The target is a bacterial type II toxin-antitoxin system toxin of the RelE/ParE family.

Target sequence: MTPRYRVEFTRSARKEFERLPAKFRSKVIEALTLLSVNPYSELLQIKKLRGEEHLFRVRLRDHRVVYEIRDKTLVVTVIKIGHRREVYRR

Starting binder sequence: MSKEERLSKYLKLRYEAIENVLERAKQAKNLSPDDRRFTLGFIQGFLRGAIKKLKKMKQTPQVKKVLKKAKEVNAEVDAIAARLAGQ

Predicted structure:
């Protein structure tokens, strides 16, 4: 049985999420909900961020979602949602 | 992995996700009013999006199973949201 993760948002990520066009918001909702079942799923375009042990990103066409995984508490915390070009620069 | 295997794995993952969001919705009463509203809206968005996508797919037995579950959970989550909105 795969562990279940709770998805949380930082205050800033929640604002970024709420500003997304409806089309992209739907893609983000789906991806995060699937991550809550398996945050390491090979079915999603996930990469671990270099130099950050608990940080990951999932790619959704021209957007990225950056999140932290805390396996001990079973929490995925969304930190940043943005256009791939902006997230890449940062 | 074949296209059919990848699709089957996605459908299994979506089925588990649908089960998980129902359990989250049942616990929404324990959240602050603002977090409750956000969480239930997020869950409702997932379920409605999933139903829309599943209806457009070839209606294999696996797709039908996931679609039936999505519709059942969506109805239950909508009822939970309506009940908590009256508090």
């Amino acid at each position: 049985m795969t562990p279940r993760y709770r998805v949380e948002f930082t205050r800033s990520a929640r604002k970024e999420f709420e500003r997304l066009p409806a089309k992209f918001r739907s893609k983000v909702i789906e991806a995060l909900t699937l991550l809550s079942v398996n945050p390491y799923s090979e079915l999603l375009q996930i990469k671990k961020l270099r130099g950050e042990e608990h940080l990951f990103r999932v790619r959704l066409r021209d957007h990225r979602v950056v999140y932290e995984i805390r396996d001990k508490t079973l929490v995925v915390t969304v930190i940043k949602i943005g256009h791939r070009r902006e997230v890449y620069r940062r | 992995m074949s296209k059919e295997e990848r699709l089957s794995k996605y459908l299994k993952l979506r089925y588990e996700a649908i089960e998980n969001v129902l359990e989250r919705a049942k616990q929404a009463k324990n959240l602050s009013p603002d977090d409750r509203r956000f969480t239930l809206g997020f869950i409702q968005g997932f379920l409605r999006g999933a139903i829309k996508k599943l209806k457009k797919m070839k209606q294999t037995p696996q797709v039908k199973k996931v679609l039936k579950k999505a519709k059942e959970v969506n109805a239950e989550v909508d009822a939970i949201a309506a009940r908590l909105a009256g508090q």

All structures and effects on binding described here are computational predictions, not measurements.

## Trial 1: A17S and E23D

The starting binder is the first parent sequence, the design against which swaps are judged. In its first helix, Ala17 grazes target Thr33, Leu34 and Val37, and Glu23 grazes target Arg4. With A17S and E23D, the complex is predicted to form less readily.

Ser17 hydrogen-bonds to the target's Thr33 backbone, while Asp23 has no stable contact. The new bond may not repay the cost of shielding a hydroxyl from water, but either swap could be responsible. Both are dropped.

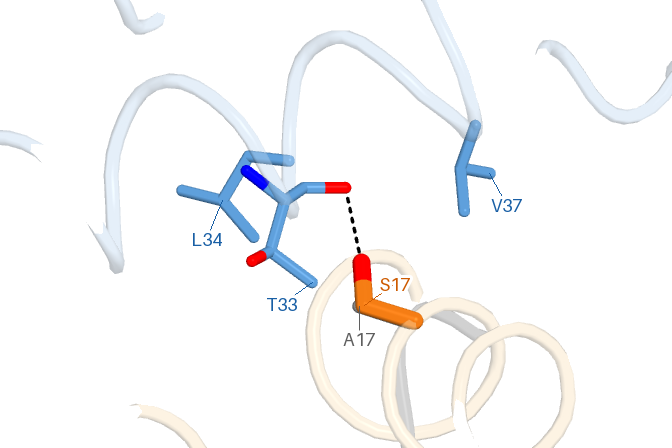
A17S beside target Thr33, Leu34 and Val37, with the old side chain gray, the new one orange and target residues blue. Throughout, dashed lines are the polar contacts of just the one model drawn; the discussion ignores those that don't recur across predictions.

## Trial 2: F38H and F46Y

In the binder's second helix, Phe38 rests against target Phe9, Arg14 and Phe17, and Phe46 against target Ile29, Glu30 and Thr33. Predicted affinity after F38H and F46Y stands far below that of the parent sequence.

Both new rings keep the same neighbors, but binder Asp34 loses its salt bridge to target Arg14. More polar rings probably suit this largely hydrophobic surface less well. Neither is kept.

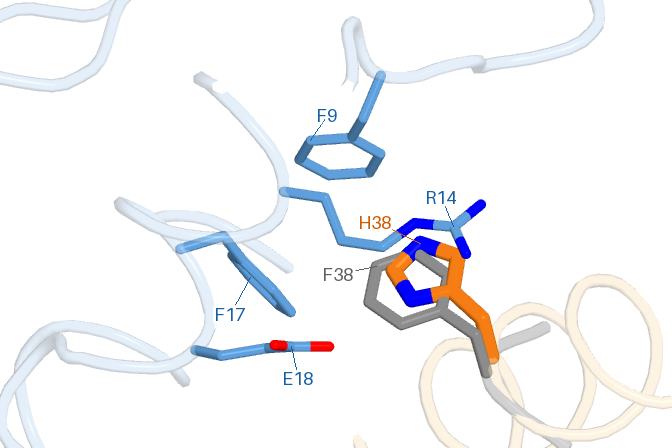
F38H beside target Phe9, Arg14, Phe17 and Glu18.

## Trial 3: R6Y and F38E

Binder Arg6 lies against target Leu43 and hydrogen-bonds to its backbone, while binder Phe38 covers target Phe9, Arg14 and Phe17. In the prediction, R6Y with F38E seems to hurt binding severely.

The variant cannot be placed reliably on the target, so its contacts are unknown. A charge beside the target's aromatic rings is a plausible cause, and the pair is discarded.

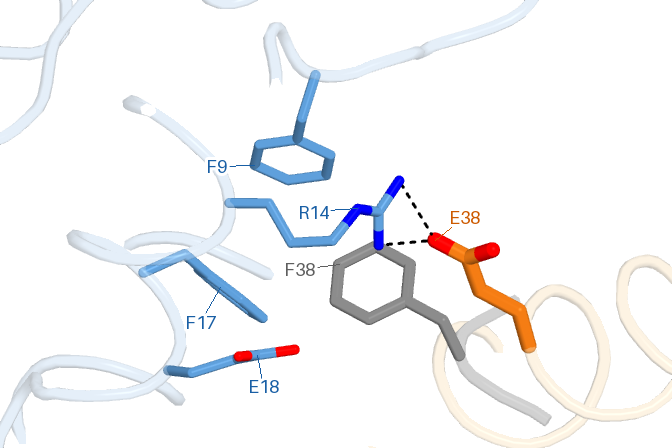
F38E beside target Phe9, Arg14, Phe17 and Glu18.

## Trial 4: Y10I and F46N

Binder Tyr10 brushes target Leu34 and Leu43, and binder Phe46 lies over target Ile29, Glu30 and Thr33. Introduced together, Y10I and F46N greatly impair predicted binding.

Ile10 only brushes target Leu43. Asn46 hydrogen-bonds to target Thr33 and keeps Ile29 but leaves Glu30, and the bridge from binder Asp34 to target Arg14 disappears. Lost aromatic surface at either position may be the cause. The parent sequence stays.

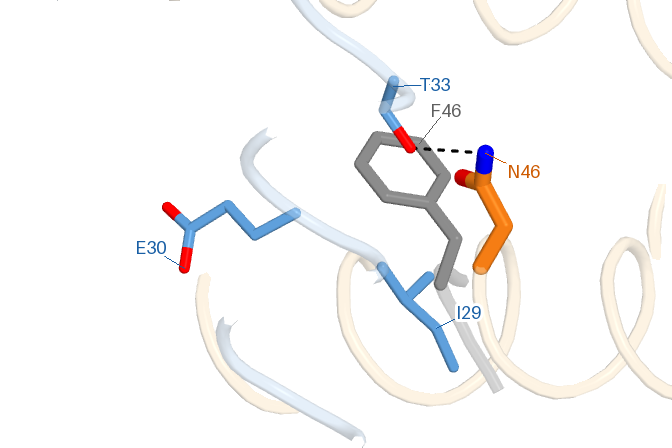
F46N beside target Ile29, Glu30 and Thr33.

## Trial 5: E16A and D35N

Binder Glu16 sits against target Val37, and binder Asp35 forms a salt bridge with target Arg14. If the binder undergoes E16A and D35N, the complex is expected to form more readily.

Ala16 keeps the Val37 contact, Asn35 only skims target Arg14, and binder Asn20 gains a hydrogen bond to target Ser36. Removing a charge beside a hydrophobic valine may help, although neither swap is tested alone. Both enter the parent sequence.

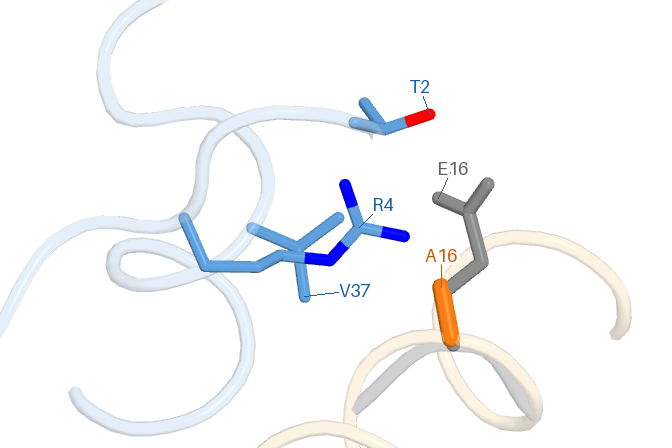
E16A beside target Thr2, Arg4 and Val37.

## Trial 6: F38E

Binder Phe38, nestled against target Phe9, Arg14 and Phe17, now changes alone. Computed affinity after F38E falls far below that of the parent sequence.

Glu38 forms a salt bridge with target Arg14, but gives up the aromatic contacts and approaches the like-charged target Glu18. Binder Asp34 also loses its bridge to that arginine. An ion pair appears to be a poor substitute for the ring, so Phe38 stays.

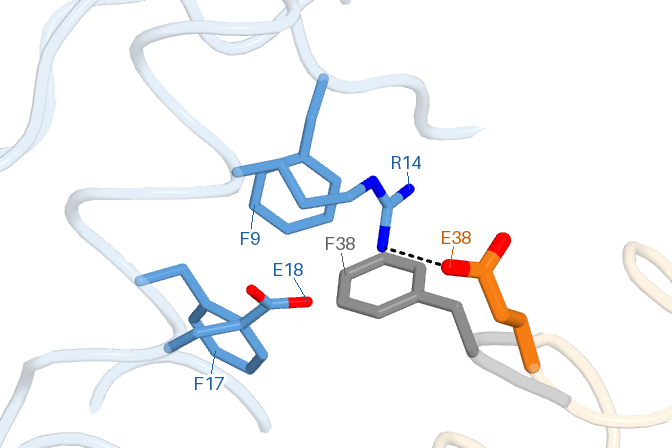
F38E beside target Phe9, Arg14, Phe17 and Glu18.

## Trial 7: A16V

Binder Ala16 touches target Val37. As modelled, A16V seems binding-neutral.

Val16 keeps that contact, and binder Asn20 shifts its hydrogen bond from target Ser36 to Arg4. Either small nonpolar side chain appears sufficient here, and Ala16 is retained.

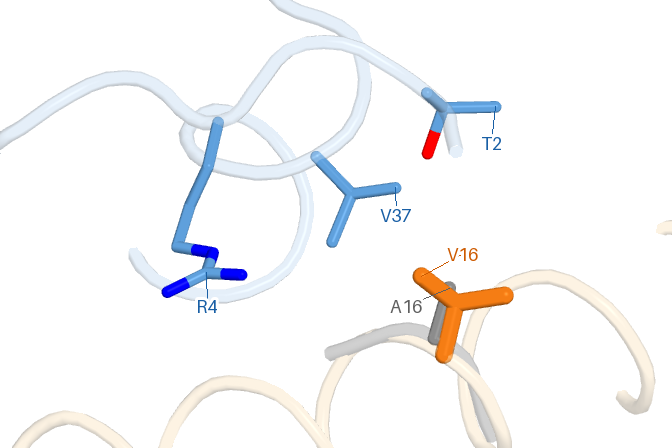
A16V beside target Thr2, Arg4 and Val37.

## Trial 8: R24Q and G86A

Binder Arg24 lightly touches target Arg6 and Val7, while Gly86, in the binder's third helix, has no lasting target contact. Together, R24Q and G86A have essentially no effect on predicted binding.

Gln24 skims target Tyr5 and Arg6, and Ala86 remains off the interface. Both positions seem peripheral, and neither swap is kept.

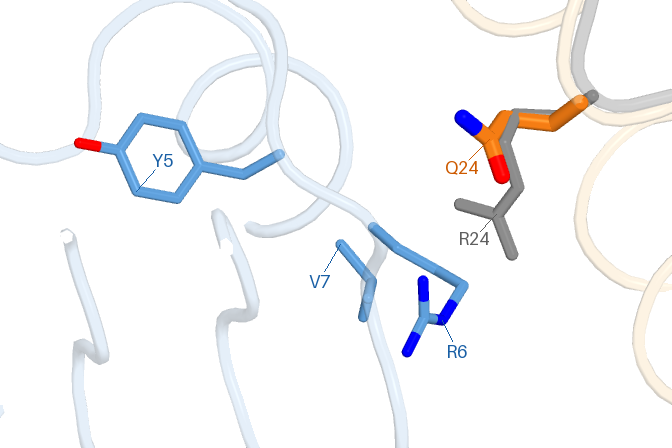
R24Q beside target Tyr5, Arg6 and Val7.

## Trial 9: F38K and F46Q

Binder Phe38 meets target Phe9, Arg14 and Phe17, and binder Phe46 meets target Glu30 and Thr33. With F38K and F46Q, the complex is predicted to form far less readily.

No dependable binding arrangement emerges. Replacing both rings with flexible polar chains probably removes much of the hydrophobic contact, and Lys38 could repel target Arg14. The parent sequence is unchanged.

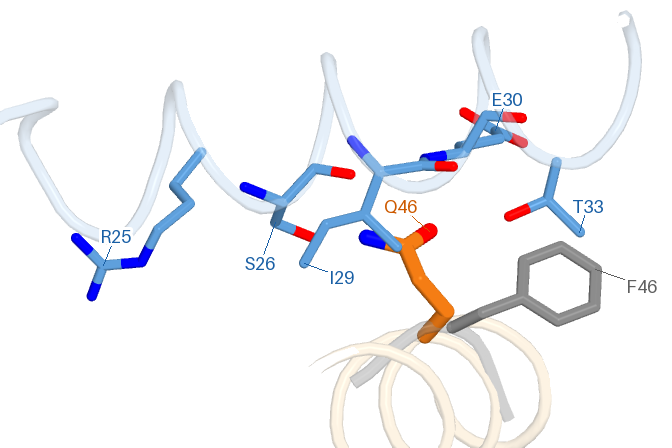
F46Q, with the variant overlaid on the parent's pose, beside target Arg25, Ser26, Ile29, Glu30 and Thr33.

## Trial 10: A17Q and F46L

Binder Ala17 sits at the edge of target Thr33, Leu34 and Val37, and binder Phe46 leans on target Glu30 and Thr33. Expected affinity after A17Q and F46L stands far below that of the parent sequence.

The variant's position on the target is uncertain, so contacts cannot explain the loss. Glutamine may crowd the space around position 17, or leucine may fail to replace the flat ring. Both swaps are dropped.

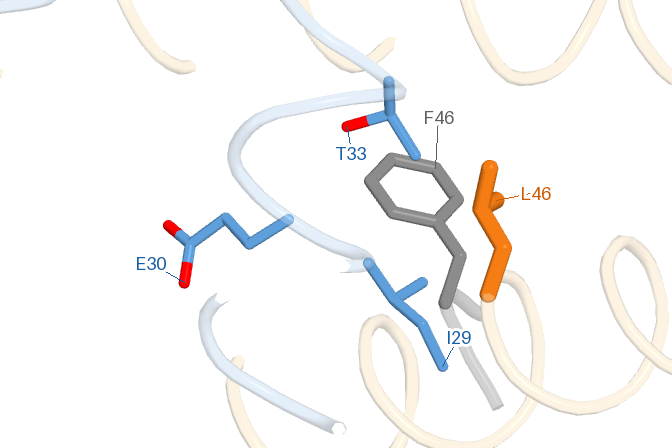
F46L beside target Ile29, Glu30 and Thr33.

## Trial 11: R6Y

Binder Arg6 lies along target Leu43. On its own, R6Y seems neutral for predicted binding.

Tyr6 covers the same leucine, suggesting that nonpolar contact matters more here than charge. This also points to F38E as the main liability in trial 3. Arg6 is retained.

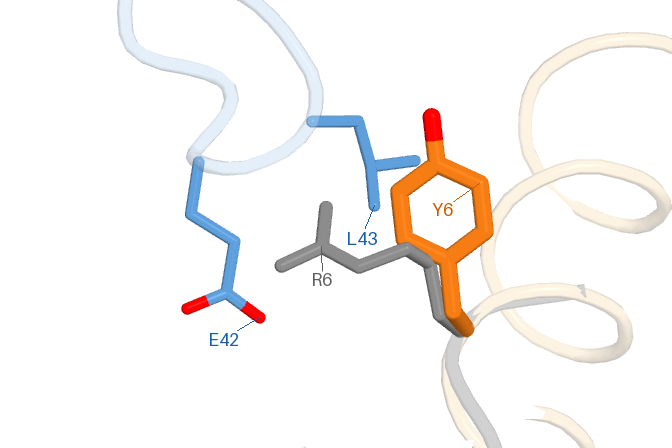
R6Y beside target Glu42 and Leu43.

## Trial 12: G45E

Gly45, in the binder's second helix, makes only faint contact with target Ile29. When introduced into this binder, G45E improves predicted binding.

Glu45 lies against target Arg25 and Ile29 and forms a salt bridge with the arginine, while binder Phe46 regains contact with Ile29. Glutamate probably fills vacant space with a complementary charge, and it also favors a helix more than glycine does. The swap joins the parent sequence.

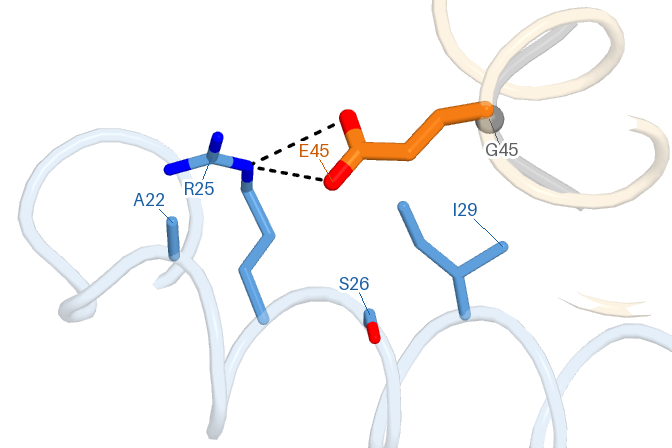
G45E beside target Ala22, Arg25, Ser26 and Ile29.

## Trial 13: N35M

In the current parent sequence, binder Asn35 hydrogen-bonds to target Arg14. After N35M, the complex is expected to form about as readily.

Met35 merely grazes the arginine, so the hydrogen bond appears to contribute little. Asn35 stays.

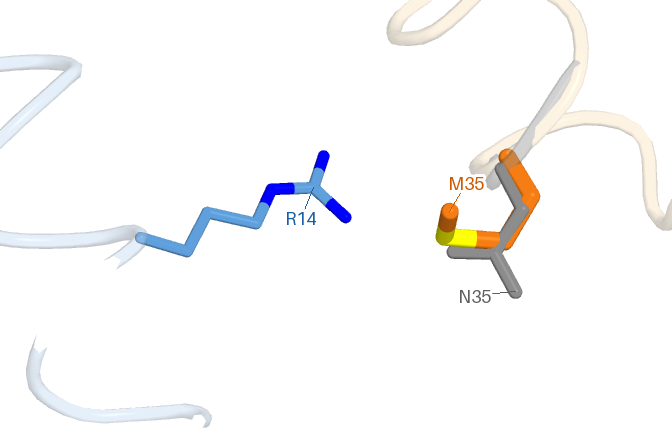
N35M beside target Arg14.

## Trial 14: E45W

Binder Glu45 touches target Ile29 and pairs with target Arg25. Modelled affinity after E45W stands below that of the parent sequence.

Trp45 contacts target Ala22, Ser26 and Ile29 and hydrogen-bonds to Ser26, but the salt bridge is gone. Binder Arg24 also sits close to the like-charged target Arg6. Added bulk apparently cannot replace the charge pair, and Glu45 stays.

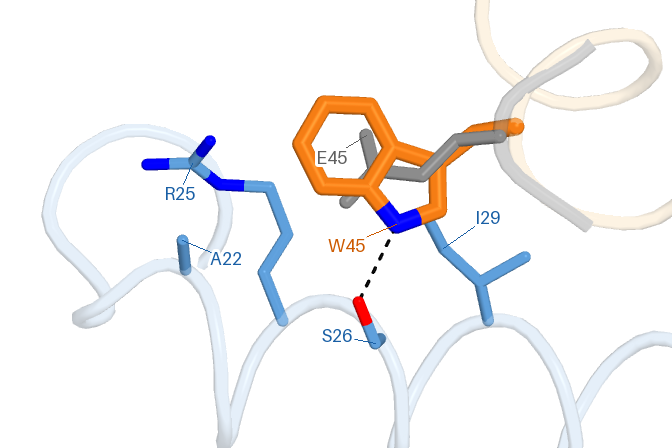
E45W beside target Ala22, Arg25, Ser26 and Ile29.

## Trial 15: D34Y and F42D

Binder Asp34 forms a salt bridge with target Arg14, and binder Phe42 sits among target Phe9, Phe17, Ile29 and Leu32. In the prediction, D34Y with F42D seems to hurt binding severely.

Tyr34 has no stable contact, Asp42 reaches only target Ile29, and binder Phe38 loses target Phe9. A charge in this hydrophobic patch is probably costly, though the lost salt bridge may contribute. Neither swap is kept.

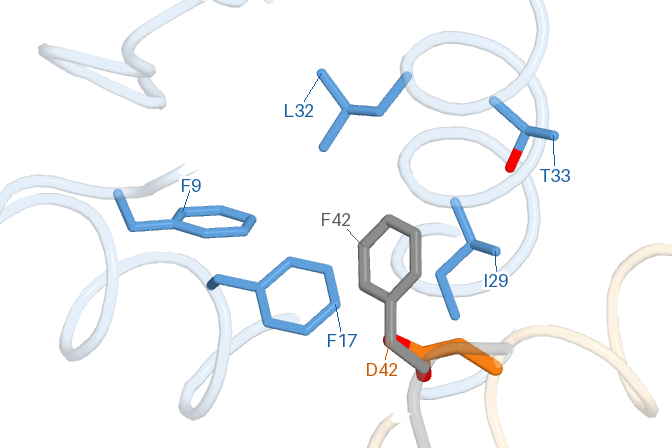
F42D beside target Phe9, Phe17, Ile29, Leu32 and Thr33.

## Trial 16: N35E

Binder Asn35 is hydrogen-bonded to target Arg14. Introducing N35E has essentially no effect on computed binding.

Despite its complementary charge, Glu35 makes no lasting target contact. As with methionine, the result suggests a permissive position. The parent sequence keeps Asn35.

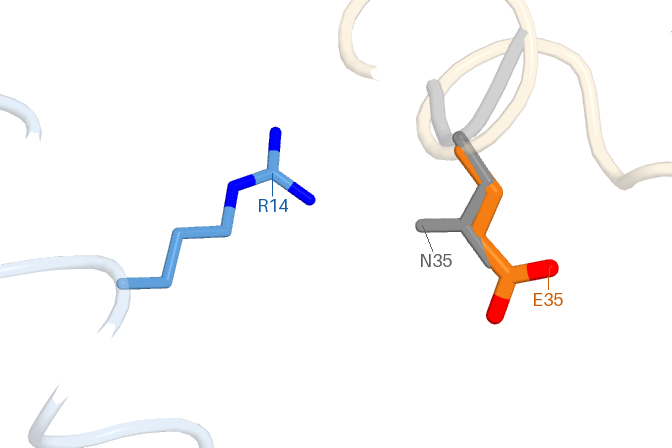
N35E beside target Arg14.

## Trial 17: L13A and E45K

Binder Leu13 fits against target Leu34, Val37 and Leu43, and binder Glu45 touches target Ile29 and bridges to Arg25. With L13A and E45K, the complex is predicted to form less readily.

Ala13 scarcely reaches those hydrophobic residues, and binder Lys9 loses contact with target Leu43. Lys45 keeps target Ile29 but not Arg25, whose charge it shares. Either change could explain the decline, and both are dropped.

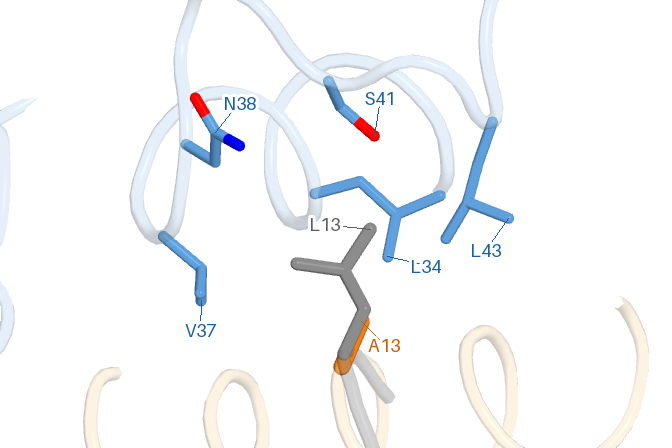
L13A beside target Leu34, Val37, Asn38, Ser41 and Leu43.

## Trial 18: F38H

Binder Phe38 rests on target Phe9, Arg14 and Phe17. Predicted affinity after F38H alone stands below that of the parent sequence.

His38 contacts only the arginine, and binder Asp34 and Asn35 lose their bonds to it. The smaller, more polar ring seems unable to cover the target's phenylalanines well. The decline is milder than in trial 2, hinting that F46Y added a cost there, although the parent sequences differ. Phe38 stays.

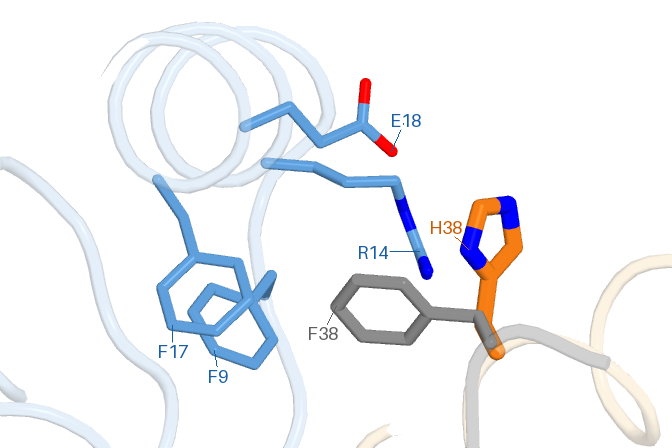
F38H beside target Phe9, Arg14, Phe17 and Glu18.

## Trial 19: R14L and N20H

Binder Arg14 forms a salt bridge with target Glu30, while binder Asn20 touches target Arg4 and hydrogen-bonds to Ser36. As modelled, R14L with N20H seems to help binding.

Leu14 only brushes target Leu34, and binder Tyr10 now meets target Glu30. His20 lies against target Arg4, Ser36 and Val37 and hydrogen-bonds to the Tyr5 backbone. Its broader contact may explain the gain, with Tyr10 offsetting the lost bridge, but the swaps are not separated. Both are carried forward.

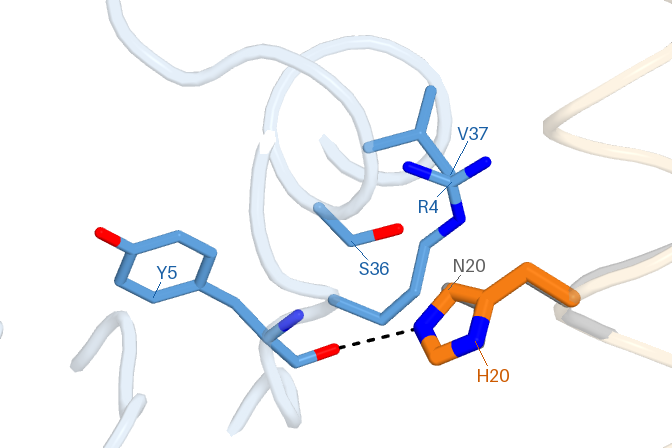
N20H beside target Arg4, Tyr5, Ser36 and Val37.

## The resulting design

The best design overall comes from trial 19 and carries R14L, E16A, N20H, D35N and G45E. It is predicted to bind far better than the starting binder, with a confidently modelled interface.

Final binder sequence: MSKEERLSKYLKLLYAAIEHVLERAKQAKNLSPDNRRFTLGFIQEFLRGAIKKLKKMKQTPQVKKVLKKAKEVNAEVDAIAARLAGQ

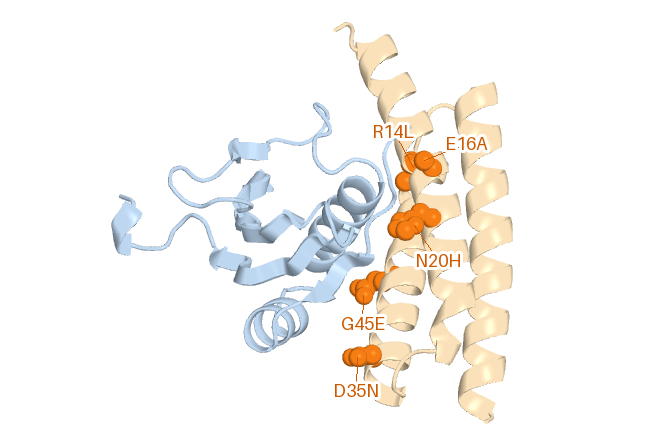
The final complex, with the target pale blue, the binder pale orange and side chains that differ from the start as orange spheres.

## What the target wants from a binder

The predictions favor phenylalanines at binder positions 38, 42 and 46, covering the target surface formed by Phe9, Phe17, Ile29, Leu32 and Thr33. The evidence is most direct for Phe38, since the others change only alongside a second swap. Around this core they favor Glu45 opposite target Arg25. Salt bridges from binder Asp34, Lys53 and Lys9 to target Arg14, Glu30 and Glu42, respectively, also persist, though their individual value is untested.

On the binder's first helix, the favored design places Leu13 against target Leu34, Val37 and Leu43, with a small nonpolar residue at 16 and alanine at 17. It combines Leu14 with His20, which reaches the target's Tyr5 backbone, and sets Tyr10 against target Glu30. Binder positions 6, 24, 35 and 86 appear tolerant.

The predictions argue against polar, charged or smaller replacements for the core phenylalanines, even when these add a hydrogen bond or salt bridge. They also disfavor giving up the acid at position 45 and, less certainly, shortening Leu13.